A binder for this site on the sulfurtransferase TusE had to cover nonpolar and aromatic side chains while accommodating the arginines that lie among them. Burying the former sheds water favorably, whereas burying a charge without a partner is costly. All structures and binding effects described here were computed, not measured.

Target sequence: MPTIKIENRVFEVDDEGFLIRPEIWDKEVARLFAKYDGIEEMNDKHWAVINTIRRNFEEKGNAPKIRDLCKATGLRLREIYELFPLGPARGACRVAGLPKTDGCI

Starting binder, an 86-residue minibinder: NLNEDEFDPDEAYEASELEEYLEEALKNKDPELIEKVLEAIMFQIVAKFDKVKELIEKRKEYKKKGMPEIVLEMFDFLIKIKKKNQ

Predicted complex (target, then binder):
Amino acid sequence: MPTIKIENRVFEVDDEGFLIRPEIWDKEVARLFAKYDGIEEMNDKHWAVINTIRRNFEEKGNAPKIRDLCKATGLRLREIYELFPLGPARGACRVAGLPKTDGCI
Amino acid sequence: NLNEDEFDPDEAYEASELEEYLEEALKNKDPELIEKVLEAIMFQIVAKFDKVKELIEKRKEYKKKGMPEIVLEMFDFLIKIKKKNQ
């Protein structure tokens, strides 16, 4: 089983780094995954993106489409990439704790 | 801010139409329209091209085609970001 270690915690992830068990996700897990990606501190815009993705996943079972994410947050596509250098899929959806198989952007 | 009525990002535009919108926006120095049209172009690019090598090759093609520098800078941004994923 692939794992990653971030600080003192070990997480089960798939071969692309997505959390296997999305139910263990919380805001501390998000901060750890973001830090692993080089995002030292998440600001209000980071959290707006993460919260939008989590709401969509919890309500509909999948990630929002990227246009819907931009619309809901009021952020441009370029701004999403500036906030999450790994992009909306491997960056934002992974930090939001979505499993890959649930239609990540 | 996505409330601008001058350009509908949900409408399907051909690449040549986006180029015309961009030329007009640049000529008129309309920063809001420039940003919206660039975003539409960026959506098309990221939908078609995933890997750094693909982006580098397409940037070369766009430069030969005479695309505005601001479009080439968009490719540079995407290339830089995606290199950090490697």

In the starting model, the binder's second helix presented Glu35, Glu39, Met42 and Phe43 to the target, and its fourth helix presented Phe77, Ile81 and Asn85. This design served as the initial running best.

## Trial 1

Tyrosine in place of the binder's Phe77 was predicted to disfavor binding strongly. The phenyl ring had rested against the target's Arg78, Tyr81 and Glu82, but the variant could not be docked with confidence. The added hydroxyl may have lacked room or a hydrogen-bonding partner.

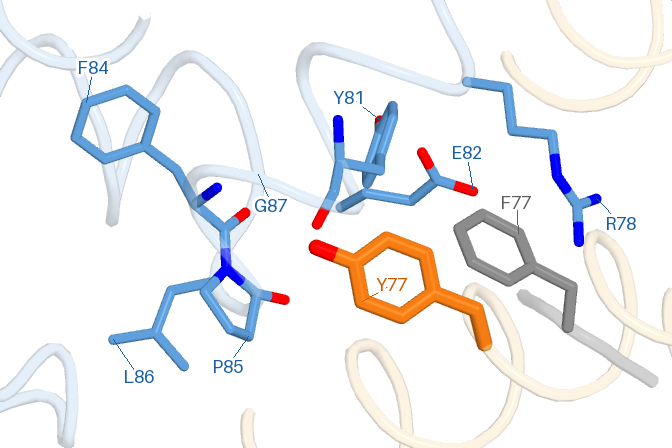
Tyrosine in place of Phe77, overlaid on the earlier pose near target Arg78, Tyr81 and Glu82, with the old side chain gray, the new one orange and target residues blue. The close-ups each come from a single predicted structure, whose polar contacts are dashed; the text follows the consensus of the predictions, so the two can differ.

## Trial 2

Isoleucine in place of Phe43, with arginine in place of Lys84, left a weaker predicted binder. Phe43 had touched the target's Ile66, Arg67 and Leu77; isoleucine reached only Ile66 and Leu77, and the binder's Glu35 stopped packing against target Arg76. Neither residue at binder position 84 made steady contact. Reduced packing may have contributed, but the two replacements could not be separated.

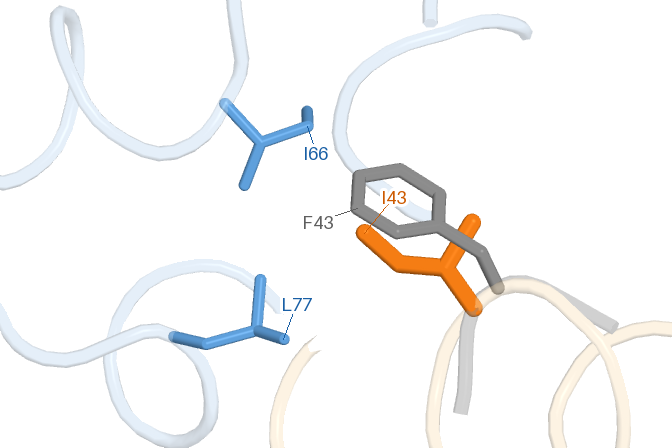
Isoleucine in place of Phe43 beside target Ile66 and Leu77, with the old binder overlaid on the new pose.

## Trial 3

The variant with threonine in place of Glu39 and tryptophan in place of Phe77 had much lower predicted affinity than the running best. Glu39 had lain against the target's Arg76 and Leu77 and hydrogen-bonded to the Leu77 backbone. No reliable complex emerged. Threonine may have been too short for that bond, or tryptophan too large for the space the phenyl ring had filled.

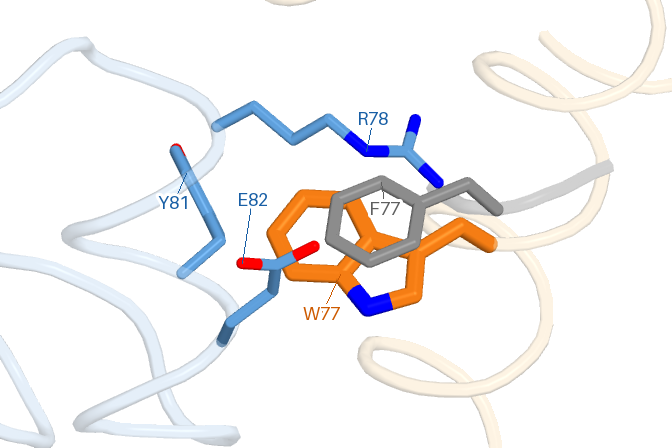
Tryptophan in place of Phe77, overlaid on the earlier pose near target Arg78, Tyr81 and Glu82.

## Trial 4

Versus the running best, the variant with tyrosine in place of Phe43 was predicted to be by far the weaker binder. Its placement was uncertain, so new contacts could not be assigned. Since only a hydroxyl had been added, the patch around target Ile66 and Leu77 probably resisted extra length or polarity.

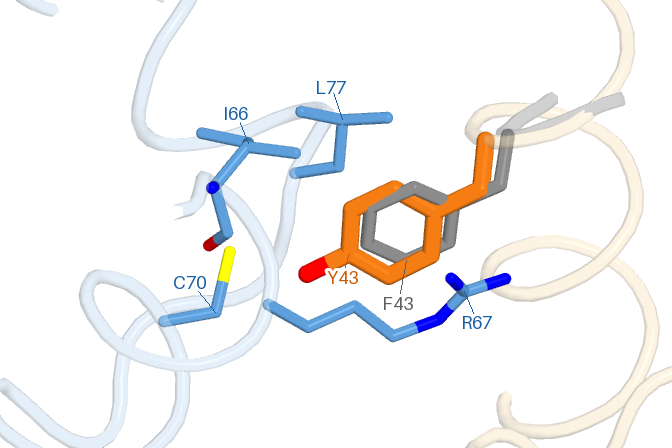
Tyrosine in place of Phe43, overlaid on the earlier pose near target Ile66, Arg67, Cys70 and Leu77.

## Trial 5

Glutamine in place of Leu2, with aspartate in place of Phe43, heavily disfavored modelled binding. No dependable pose was found. The binder's Leu2 lay in a loop without steady target contact, so the likelier cause was the exchange of a well-packed ring for a short carboxylate, which is costly to strip of water.

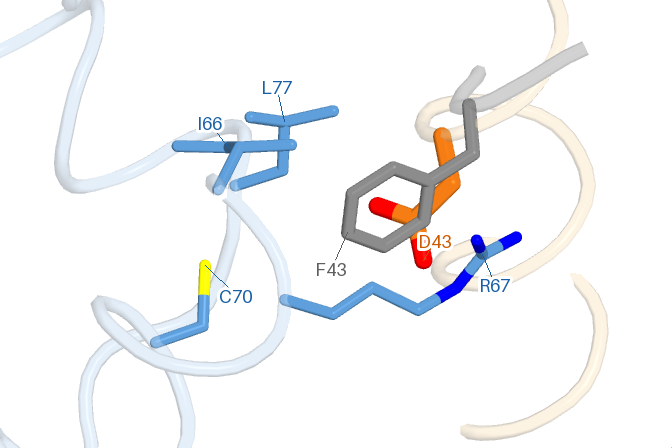
Aspartate in place of Phe43, overlaid on the earlier pose near target Ile66, Arg67, Cys70 and Leu77.

## Trial 6

Lysine in place of Glu39 left a binder expected to be much weaker. The variant had no well-defined position on the target. Lysine would have brought a positive charge beside target Arg76, and it could not accept a backbone hydrogen bond as glutamate could.

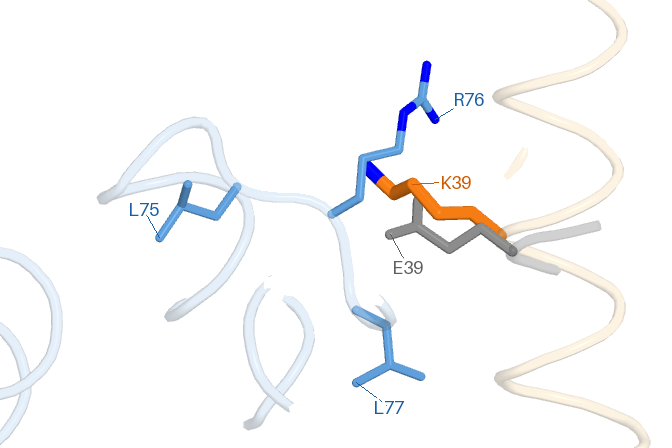
Lysine in place of Glu39, overlaid on the earlier pose near target Leu75, Arg76 and Leu77.

## Trial 7

With isoleucine in place of Asn85, computed affinity was far lower than for the running best. The asparagine, near the binder's C-terminus, had leaned on Leu86 in a target loop, whereas the variant gave no trustworthy arrangement. Despite the neighboring leucine, this edge of the site apparently did not suit a branched, nonpolar side chain.

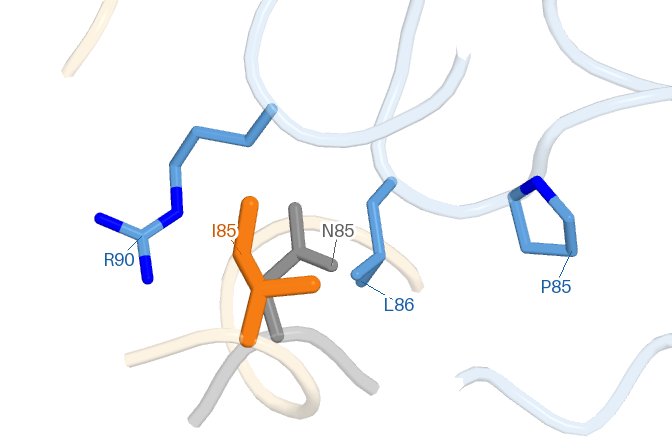
Isoleucine in place of Asn85, overlaid on the earlier pose near target Pro85, Leu86 and Arg90.

## Trial 8

The variant with aspartate in place of Leu2 and methionine in place of Phe43 was predicted to bind about as well as the running best. Methionine kept the contacts with target Ile66 and Arg67 and exchanged Leu77 for Cys70, while binder position 2 still had no steady partner. A flexible nonpolar chain thus seemed able to stand in for the ring. Neither replacement was retained.

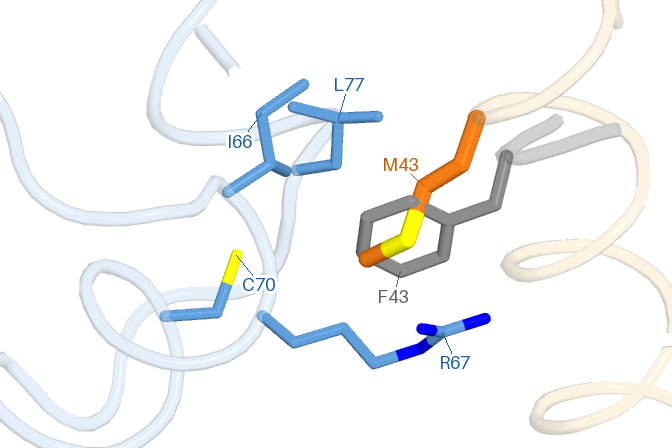
Methionine in place of Phe43, with target Ile66, Arg67, Cys70 and Leu77.

## Trial 9

Lysine in place of Glu11, with asparagine in place of Glu39, strongly favored predicted binding. Asn39 no longer packed against target Leu77, but it preserved the hydrogen bond to that residue's backbone and the contact with Arg76. The binder's Glu73 also gained a salt bridge to target Arg78. The shorter, neutral amide may have let the helices settle more favorably. Binder position 11 made no steady contact before or after, although its charge reversal could still have mattered. Both replacements were carried into the new running best.

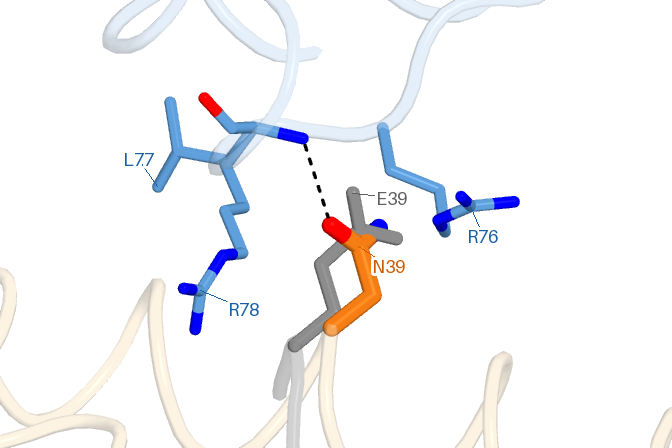
Asparagine in place of Glu39, with target Arg76, Leu77 and Arg78.

## Trial 10

Leucine in place of Asn39, with tyrosine in place of Phe43, left a far weaker binder in the prediction. The variant could not be placed reliably. Leucine's side chain could not sustain the hydrogen bond to the target's Leu77 backbone, but Tyr43 had already been damaging alone, so leucine's own cost remained unknown.

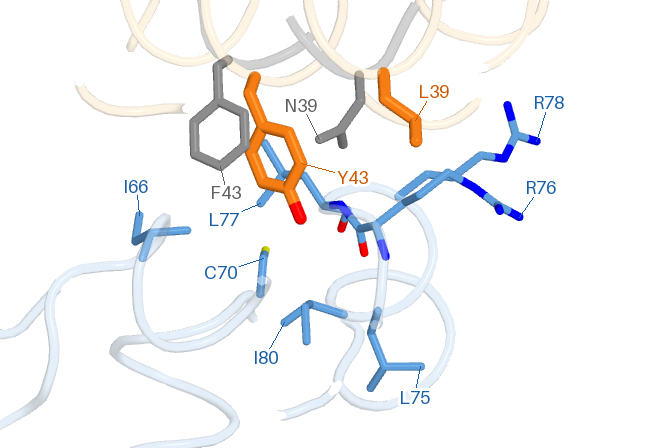
Leucine in place of Asn39 and tyrosine in place of Phe43, overlaid on the earlier pose near target Ile66, Cys70, Arg76 and Leu77.

## Trial 11

The variant with glutamine in place of Glu73 and aspartate in place of Asn85 had lower modelled affinity than the running best. Gln73 lost the salt bridge to target Arg78. Asp85 still touched target Leu86 and paired with Arg90, but gave up a hydrogen bond that Asn85 made to the target's Pro85 backbone in the running best. The new ion pair apparently did not repay these losses, whose shares were unresolved.

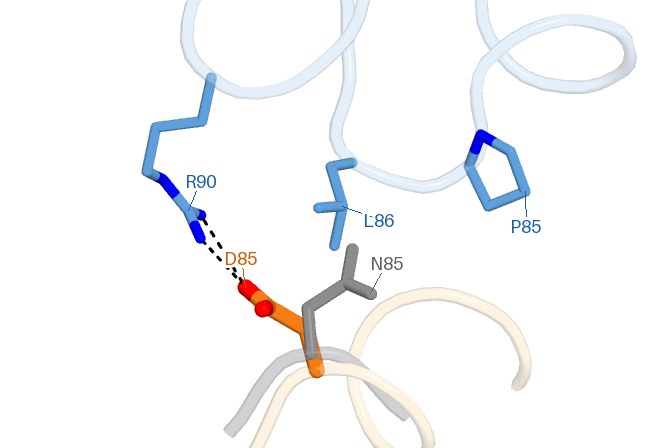
Aspartate in place of Asn85, with target Pro85, Leu86 and Arg90.

## Trial 12

Versus the running best, the variant with glutamate in place of Met74 was predicted to be the weaker binder. Methionine had only grazed target Arg78, and glutamate formed a salt bridge with it. However, the binder's Glu73 lost its own bridge to that arginine, and Met42 lost contact with target Tyr81. The adjacent carboxylates probably competed for one partner, at some expense to packing.

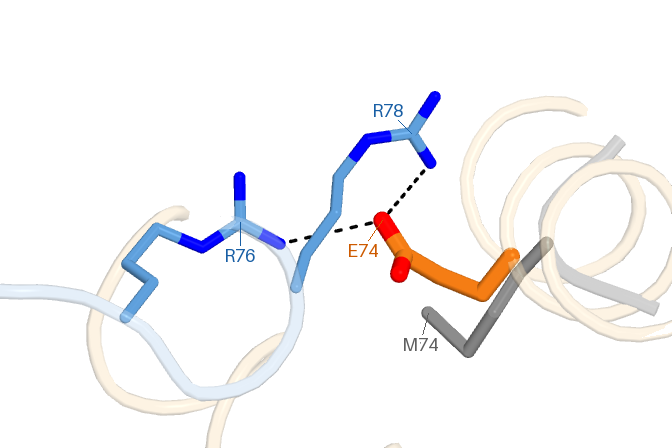
Glutamate in place of Met74, with target Arg76 and Arg78.

## Trial 13

Arginine in place of Met42, with aspartate in place of Phe43, was computed to disfavor binding severely. The original pair had covered the target's Ile66, Arg67, Cys70, Leu77, Arg78 and Tyr81. The binder now adopted a different pose, with Arg42 against target Leu86 and near the like-charged Arg90, to which Asp43 formed a salt bridge. Charging both positions probably removed the nonpolar anchor of the original arrangement.

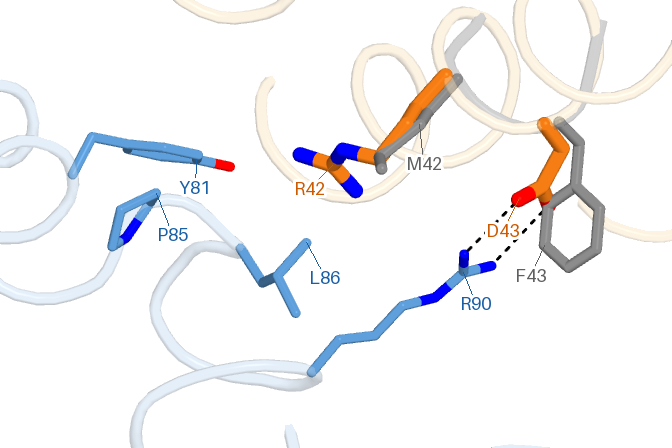
Arginine in place of Met42 and aspartate in place of Phe43 near target Tyr81, Pro85, Leu86 and Arg90, with the old binder overlaid on the new pose.

## Trial 14

Threonine in place of Asn39, with glutamate in place of Phe43, left a much weaker predicted binder. No convincing complex was obtained. Glutamate would have put charge on the nonpolar patch despite the nearby target Arg67, and threonine may have missed the backbone hydrogen bond. Either could have been responsible.

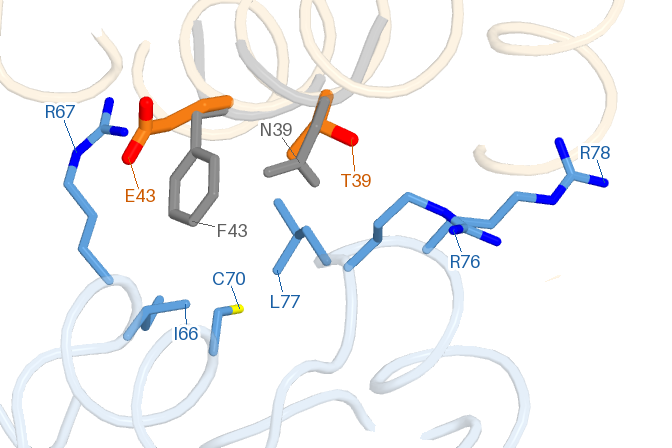
Threonine in place of Asn39 and glutamate in place of Phe43, overlaid on the earlier pose near target Ile66, Arg67, Arg76 and Leu77.

## Trial 15

With phenylalanine in place of Met42, expected affinity was far below that of the running best. Methionine had fitted against the target's Leu77, Arg78 and Tyr81, whereas the variant's pose was uncertain. A rigid ring may have been unable to follow a surface that the flexible thioether chain could.

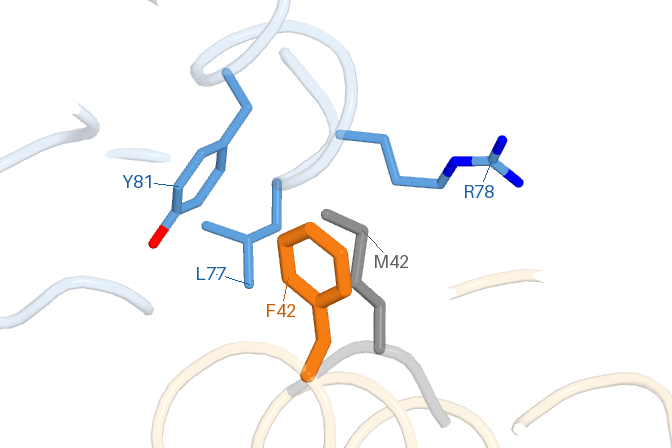
Phenylalanine in place of Met42, with target Leu77, Arg78 and Tyr81.

## Trial 16

Versus the running best, the variant with isoleucine in place of Phe43 was predicted to be the stronger binder. Isoleucine gave up target Cys70 but retained Ile66, Arg67 and Leu77. Elsewhere, the binder's Asp10 met target Lys71, and its Leu78 and Ile81 both reached target Tyr81, suggesting that the smaller side chain allowed closer seating. Ile43 was carried forward. It had fared differently in trial 2, where it accompanied Arg84 and lacked Lys11 and Asn39, so its value probably depended on context.

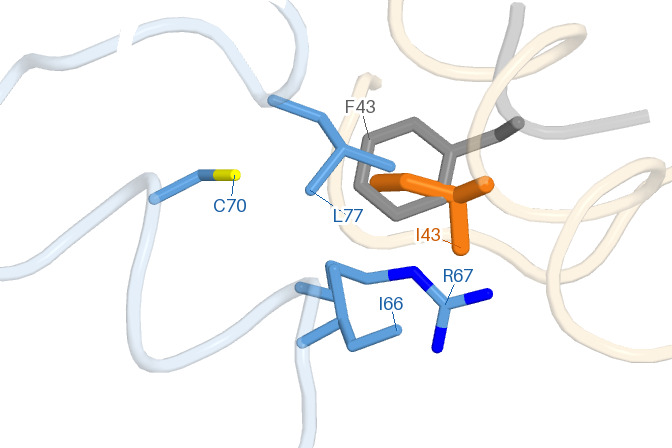
Isoleucine in place of Phe43, with target Ile66, Arg67, Cys70 and Leu77.

## Trial 17

Arginine in place of Glu73 sharply disfavored predicted binding. The glutamate had paired with target Arg78, and the variant lacked a credible docked position. Reversing the charge presumably turned that attraction into repulsion.

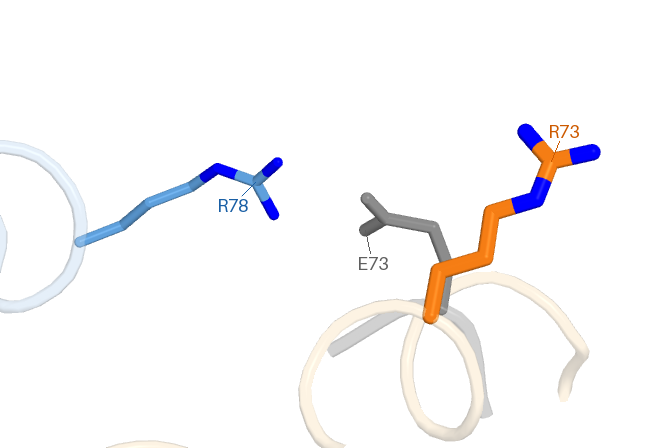
Arginine in place of Glu73, overlaid on the earlier pose near target Arg78.

## Trial 18

Phenylalanine in place of Met42, now alongside Ile43, left a binder modelled as much weaker. The ring touched the same target residues as methionine: Leu77, Arg78 and Tyr81. The contacts therefore did not explain the loss, although it agreed with trial 15.

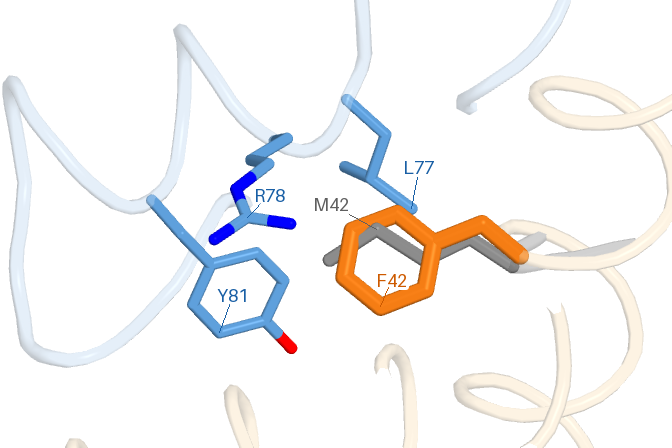
Phenylalanine in place of Met42, with target Leu77, Arg78 and Tyr81.

## The resulting design

The best design was that of trial 16, carrying Lys11, Asn39 and Ile43. Its interface was modelled with confidence, and its predicted binding was far better than that of the starting design.

Final binder: NLNEDEFDPDKAYEASELEEYLEEALKNKDPELIEKVLNAIMIQIVAKFDKVKELIEKRKEYKKKGMPEIVLEMFDFLIKIKKKNQ

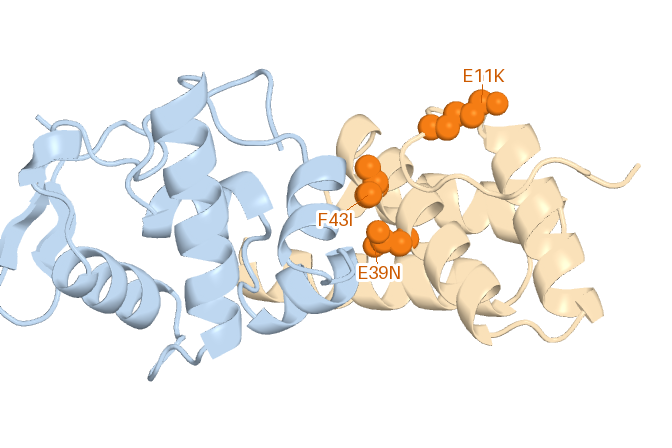
The whole final complex, with the target pale blue, the binder pale orange and side chains that differ from the start as orange spheres.

The predictions favored a closely fitted nonpolar core. Binder position 43 suited a hydrophobic side chain against target Ile66 and Leu77, with isoleucine preferred once Lys11 and Asn39 were present. Flexible Met42 and Phe77 covered target Arg78 and Tyr81, and Val46, Leu78 and Ile81 added packing on that tyrosine.

Around this core, the predictions favored specific polar partners: binder Asn39 for the target's Leu77 backbone, Asn85 for its Pro85 backbone, and Glu73 for Arg78. The binder's Glu35 and Asp10 also paired with target Arg76 and Lys71, respectively, although neither was varied. Features to avoid, on the same computed evidence, were tyrosine at binder positions 43 or 77, phenylalanine at 42, charge at 42 or 43, a positive side chain at 39 or 73, isoleucine at 85, and a competing carboxylate at 74.